A methionine at the very start of the target chain lies where two strands and a helix of a 92-residue minibinder come together. The target is a beta-lactamase domain protein from Pseudanabaena. All structures and binding outcomes here are computed, not measured.

Target sequence: MQRLILHPEGNILVDSPRFNAPLVKQLEAMGGIRYLYLTHRDDVADHEKFHDHFGCDRILHQDDIGSSTKNIEMQLTGTDPIAIAEDLLIIPVAGHTKGHTVLLYGQKYLFSGDHLAWSNRLNRLIAFENACWYSWEELGRSMQKLATYSFEWVLPGHGRRYYADRETMNLAMKECLKSWE

Starting binder sequence: SLYDKFKEFFNAAPESALIVIDPENDKIYYAYDEEKMKKLIKSIDFDLEEAREILYEIFKENLGDDLSEEQIEADFEEFMEFFEELADEVYN

Modelled complex:
Amino acid sequence: MQRLILHPEGNILVDSPRFNAPLVKQLEAMGGIRYLYLTHRDDVADHEKFHDHFGCDRILHQDDIGSSTKNIEMQLTGTDPIAIAEDLLIIPVAGHTKGHTVLLYGQKYLFSGDHLAWSNRLNRLIAFENACWYSWEELGRSMQKLATYSFEWVLPGHGRRYYADRETMNLAMKECLKSWE
Amino acid sequence: SLYDKFKEFFNAAPESALIVIDPENDKIYYAYDEEKMKKLIKSIDFDLEEAREILYEIFKENLGDDLSEEQIEADFEEFMEFFEELADEVYN
Repeated sequence: MQRLILHPEGNILVDSPRFNAPLVKQLEAMGGIRYLYLTHRDDVADHEKFHDHFGCDRILHQDDIGSSTKNIEMQLTGTDPIAIAEDLLIIPVAGHTKGHTVLLYGQKYLFSGDHLAWSNRLNRLIAFENACWYSWEELGRSMQKLATYSFEWVLPGHGRRYYADRETMNLAMKECLKSWE
Repeated sequence: SLYDKFKEFFNAAPESALIVIDPENDKIYYAYDEEKMKKLIKSIDFDLEEAREILYEIFKENLGDDLSEEQIEADFEEFMEFFEELADEVYN
């Protein structure tokens, strides 16, 4: 299921599914979308159709731009965090792909794409080593970087969402980092 | 068949359902075609263990090539949570 972020300055759809009439009706009923935020190259699907229908700005890091995404409106660069609003921070986390980013809303809601998720089986936060296409070592450095931020929700593209207070989340992130020891 | 009814539900859910994050009201919820999805569930005679088993088999049959087993299991648990919440609304 896709994640829709309600925001006063316009709604954000996180990653692109197939363009289909039931989904489009739901998005219209919620006020449309201003941004189509693409966490990485593997979840771009029908991004052009969403852009054509909603007039939304598409966001993707330049290191994940391909032939189908070369004309998107907001091509992010570098490794430093990028603020797209006062409460919306995009953090580059190279690892799963070279241009993978996450979105942090209000230092509370982390939209993690394929970078980080909760595993009920393992009862911990994990990264997907067998689906890490670019660099597992770089993913670990990105995870260390991410652990310096504050959040209470992990909302992945694949995997379980996870809620914890900030202290508990900090401990959960430290446990996750043991995967690179 | 029971499988065919669950497959119809499976095909309807992922394409039309959203997880909505509403930070201003501190809410996370599902947005979906309530009438359609509840109608599909009402048409199926099942227990929860039977539903989980059949839906897991359907889920595995529709896997993308770029997903690990952990990603697949995690996506299934999210889908099953949605199904269970909806089923509870139908029968309670």

The binder's first strand pairs with the target backbone at Gln2, Leu4 and Leu6, while its fourth helix lies against target Phe128, His158 and several arginines. Each mutant is built on and compared with the reference, the best design so far.

What is the expected binding outcome of Y30T relative to the starting design?

Prediction: Likely comparable, so the reference stays. On the second strand, binder Tyr30 rests against target Met1 and hydrogen-bonds to Arg161. Threonine only grazes Met1, and binder Glu81 also loses its salt bridge to Arg161, suggesting that these links are dispensable.

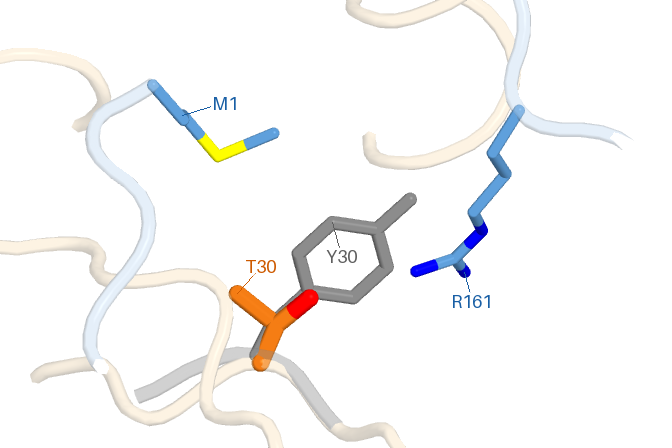
Y30T beside target Met1 and Arg161, with the old side chain gray, the new one orange and target residues blue. In every panel, a dashed line is a polar contact in that particular model; the text follows the consensus of the predictions, so the two can differ.

Are E15M, E24A and D26E together likely to hurt the interaction?

Prediction: No, it probably stays the same, and the swaps are not kept. In the first helix, binder Met15 touches target Asn20 in place of a backbone hydrogen bond. Loop residue Ala24 gives up a faint contact with target Pro8. On the second strand, Glu26 preserves the negative charge and the salt bridge to target Lys108, but not the hydrogen bond to Tyr109.

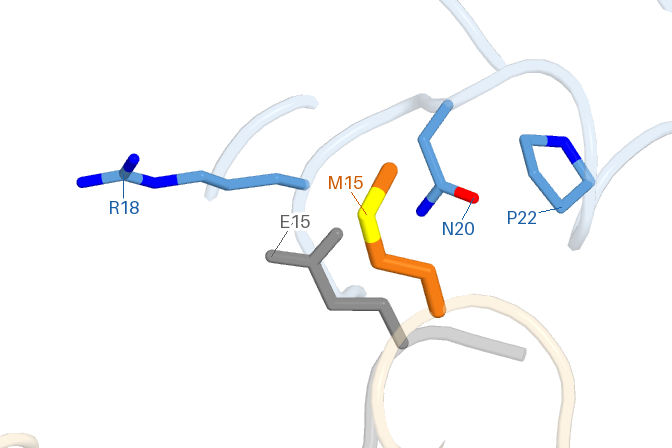
E15M with target Arg18, Asn20 and Pro22.

Is E24I tolerated without loss of affinity?

Prediction: Yes, with modelled affinity about unchanged, so the reference stands. Isoleucine gives the loop a nonpolar contact with target Pro8, which glutamate only brushes. Salt bridges from binder Glu73 and Glu81 to target Arg121 and Arg161 disappear, perhaps offsetting any benefit.

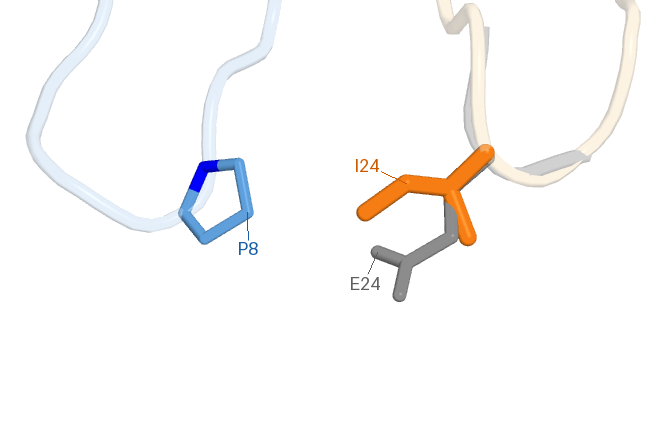
E24I with target Pro8.

In which direction do E15K, L67Y and F82Y shift affinity?

Prediction: Downward; affinity is expected to drop, and the mutant is set aside. Binder Lys15 reverses the charge and loses the backbone hydrogen bond to target Asn20. The tyrosines at loop position 67 and helix position 82 maintain contact with target His158 and Met1, respectively, but bring polar hydroxyls to nonpolar positions. No single swap can be blamed.

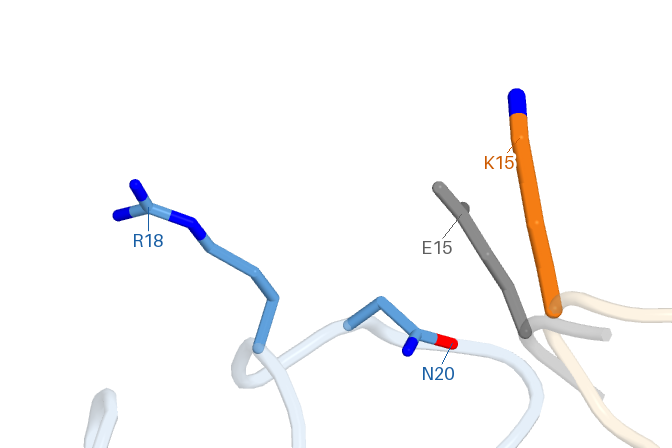
E15K with target Arg18 and Asn20.

What impact does E81D have on binding strength?

Prediction: Computed binding strength increases, and this mutant becomes the reference. In the fourth helix, Glu81 forms salt bridges with target Arg160 and Arg161, whereas the shorter aspartate pairs only with Arg160. Binder Glu70 gains a hydrogen bond to target Ser119, while Glu73 loses its bridge to target Arg121. The helix may settle more comfortably, though the contacts give no clear explanation.

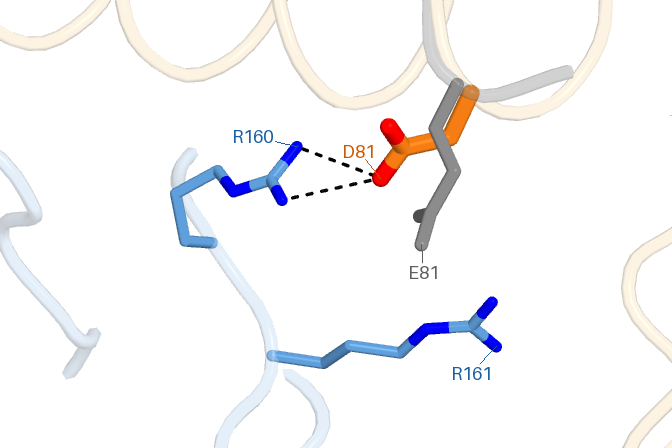
E81D with target Arg160 and Arg161.

How should a mutant carrying E15N, A74Q and D75T bind relative to the reference?

Prediction: Binding is likely to be severely impaired, and the swaps are dropped. Binder Asn15 still contacts target Asn20 and Leu23. In the fourth helix, Gln74 reaches beyond alanine's partner, target Gly159, to Ser119 and Phe128. Binder Thr75 retains aspartate's hydrogen bond to the Gly159 backbone but lets go of target His158. Crowding or the lost histidine contact could be responsible, but neither is isolated.

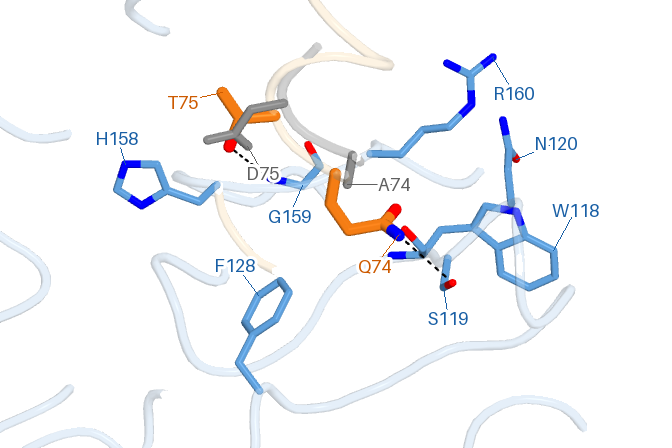
A74Q and D75T with target residues including Ser119, Phe128, His158 and Gly159.

Could you say whether I28V is likely to hurt the interaction?

Prediction: Yes, it is expected to hurt badly, so Ile28 stays. Both side chains sit on the second strand against target Trp153, but valine is a carbon smaller and may fill this hydrophobic spot less well. Farther away, binder Glu70 loses contact with target Ser119 and Ile126. These modest changes do not fully explain so large a drop.

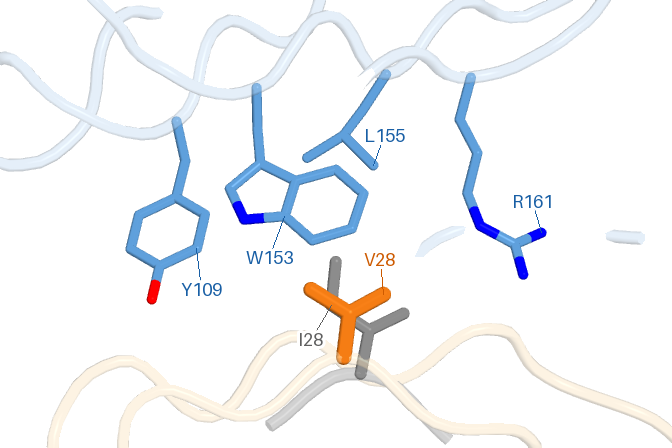
I28V with target Tyr109, Trp153, Leu155 and Arg161.

Does the binder tolerate A17V without losing affinity?

Prediction: Yes, and predicted affinity even improves, so Val17 joins Asp81 in the reference. This first-strand position touches target Met1 before and after the swap. Valine offers more nonpolar surface and favors strand geometry, either of which may help. Next door, binder Leu18 gains contact with target Gln26, while binder Ala74 and Glu78 now meet target Arg160.

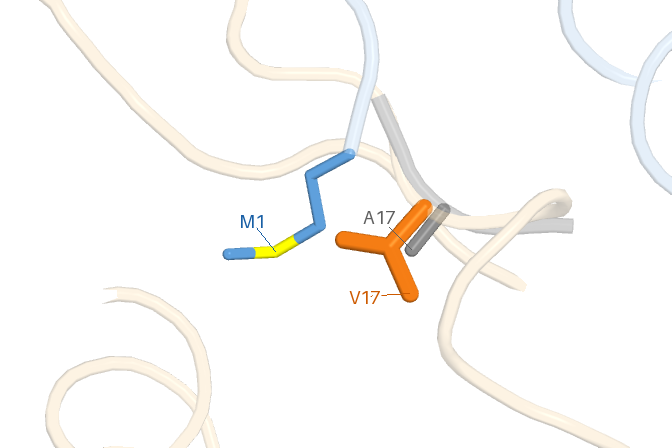
A17V with target Met1.

Which way does A31K move affinity for the target?

Prediction: Sharply downward in the model, and the reference is retained. Second-strand Ala31 only skims target Gln26, whereas lysine extends to Met30. The binder shifts, losing contacts from its Glu15, Ser16 and Leu18 to target Asn20, Pro22 and Leu27. A long, charged side chain probably fits poorly against this largely nonpolar face of a target helix.

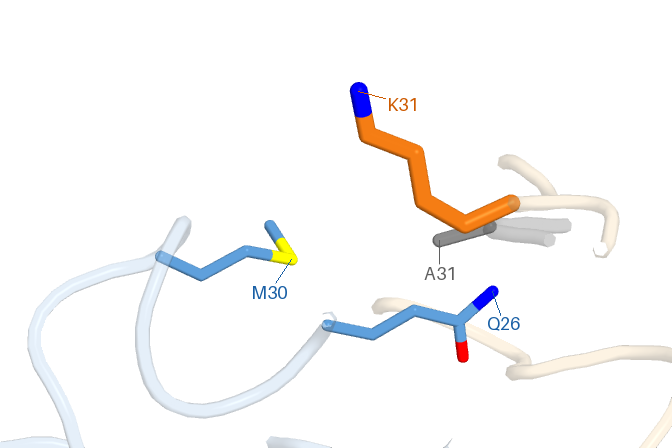
A31K with target Gln26 and Met30.

How does A31E affect binding strength?

Prediction: Modelled binding strength decreases greatly, so Ala31 remains. Glutamate also reaches target Met30, and binder Glu15, Leu18 and Glu70 lose interactions with target Asn20, Gln26 and Arg121. Since both charges fare badly, the trouble is plausibly bulk, or charge of either sign, in a space suited to alanine.

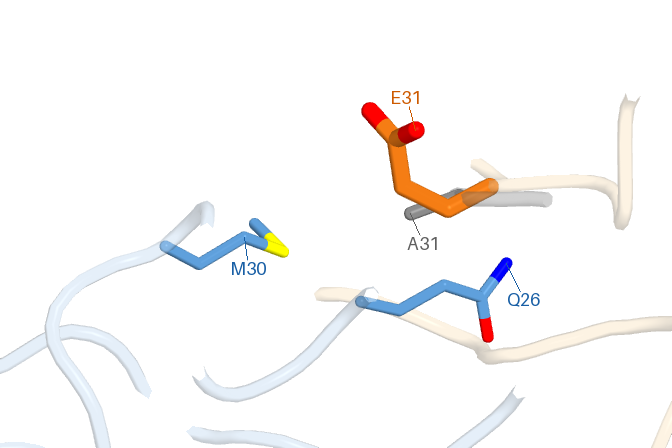
A31E with target Gln26 and Met30.

What binding outcome is expected from E15N, A74L and D81E?

Prediction: Likely comparable to the reference, which is kept. Binder Asn15 loses hydrogen bonds to target Arg18 and Asn20. Leu74 leans on target Phe128 and His158 instead of Gly159 and Arg160, and binder Glu81 still pairs with Arg160. Undoing the earlier swap at 81 brings no net cost here, so the other swaps may compensate.

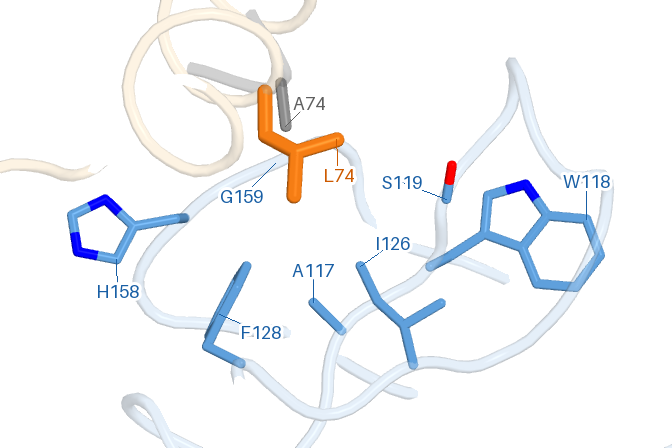
A74L with target residues including Ile126, Phe128, His158 and Gly159.

Would E70Q be likely to harm the interaction?

Prediction: No, the modelled interaction stays about the same, and Glu70 is retained. This fourth-helix glutamate forms a salt bridge with target Arg121, hydrogen-bonds to Ser119 and touches Ile126 and Phe128. Neutral glutamine keeps only Phe128, which suggests that the polar links add little net benefit.

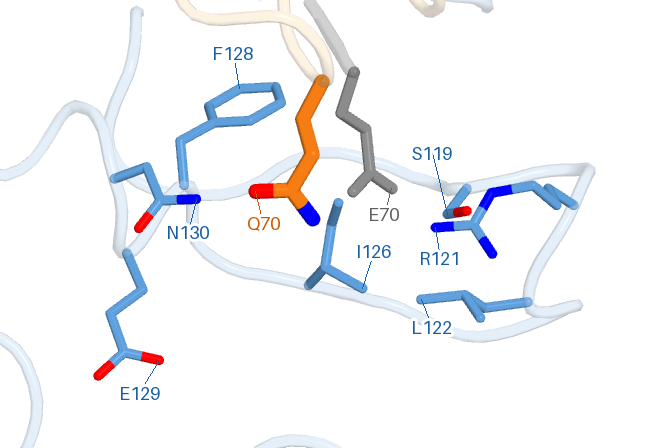
E70Q with target residues including Ser119, Arg121, Ile126 and Phe128.

Are Q71M, D75Q and E77D tolerated without loss of affinity?

Prediction: Yes, and computed affinity improves, so all three fourth-helix swaps enter the reference. Met71 keeps glutamine's contacts with target Phe128 and His158, and its nonpolar side chain may suit those rings better. Binder Gln75 stays against His158 but gives up the hydrogen bonds to it and Gly159. Position 77 leaves target Arg160 and hydrogen-bonds to Asn120. The gain belongs to the set, since no swap is tested alone.

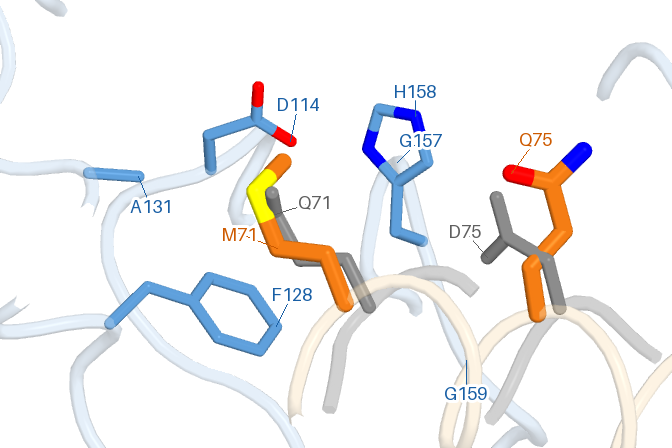
Q71M and D75Q with target residues including Phe128, His158 and Gly159.

In which direction does L86V shift affinity?

Prediction: Neither; affinity is expected to be about unchanged, and Leu86 stays. Neither leucine nor valine makes lasting contact with the target from this part of the fourth helix, which probably explains the indifference.

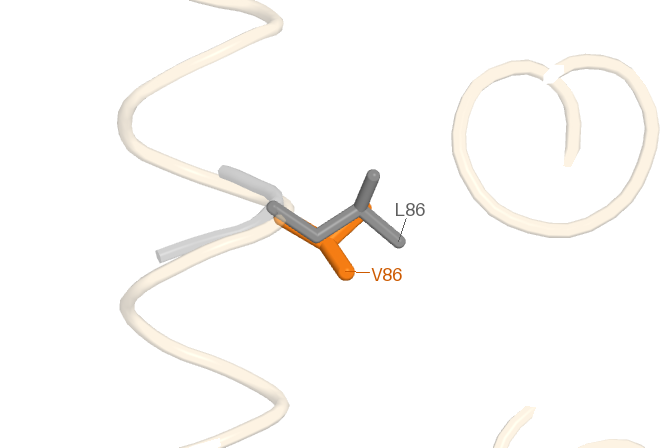
L86V, with no target residue near enough to be drawn.

What is the impact of E15N alone on binding strength?

Prediction: Computed binding strength is essentially unaffected, so Glu15 stays. Either residue hydrogen-bonds to target Asn20 through the binder backbone, a link that apparently needs no negative charge. Binder Tyr30 regains a hydrogen bond to target Arg161, without evident benefit.

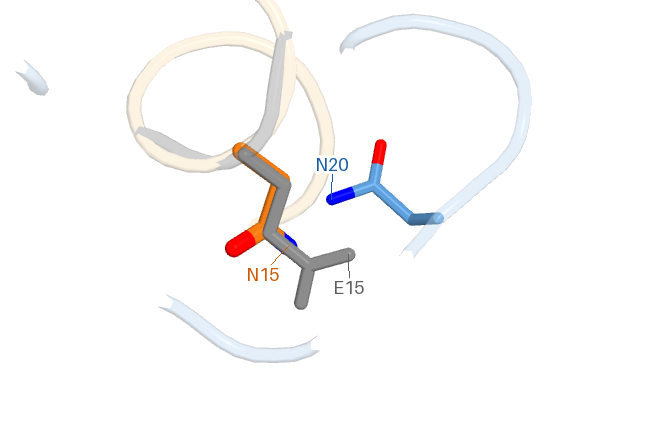
E15N with target Asn20.

The best design overall carries A17V, Q71M, D75Q, E77D and E81D. It is predicted to bind far better than the start, with a confidently modelled interface.

Final binder sequence: SLYDKFKEFFNAAPESVLIVIDPENDKIYYAYDEEKMKKLIKSIDFDLEEAREILYEIFKENLGDDLSEEMIEAQFDEFMDFFEELADEVYN

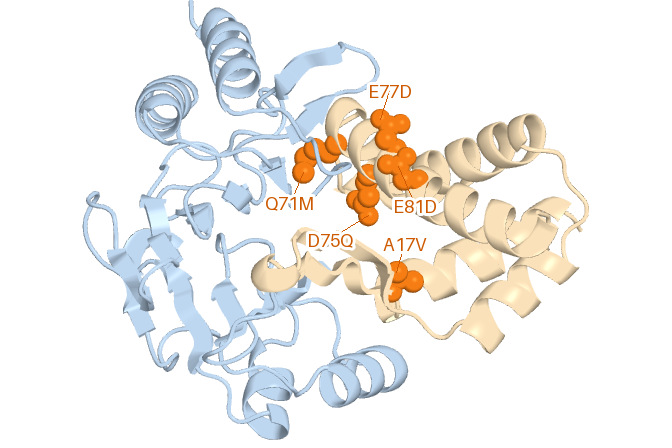
The whole final complex, with the target pale blue, the binder pale orange and side chains that differ from the start as orange spheres.

The predictions favor a binder whose hydrophobic strand, Val17 through Ile21, pairs with the target backbone from Gln2 to Leu6 and covers target Met1, Leu23, Leu27, Met30 and Phe111. Valine is preferred to alanine at binder position 17. On the second strand, they favor isoleucine at 28 against target Trp153 and a small residue at 31, with an acid retained at 26 beside target Lys108.

Along the fourth helix, they favor aspartate at 81 facing target Arg160, plus the combination of Met71, Gln75 and Asp77 against target Phe128, His158 and Asn120. Binder positions 15, 24, 30, 70 and 86 each accept the single swap tested there. The changes to avoid, by these predictions, are trimming Ile28 to valine, placing a long charged residue at 31, and combining E15N with A74Q and D75T, or E15K with L67Y and F82Y.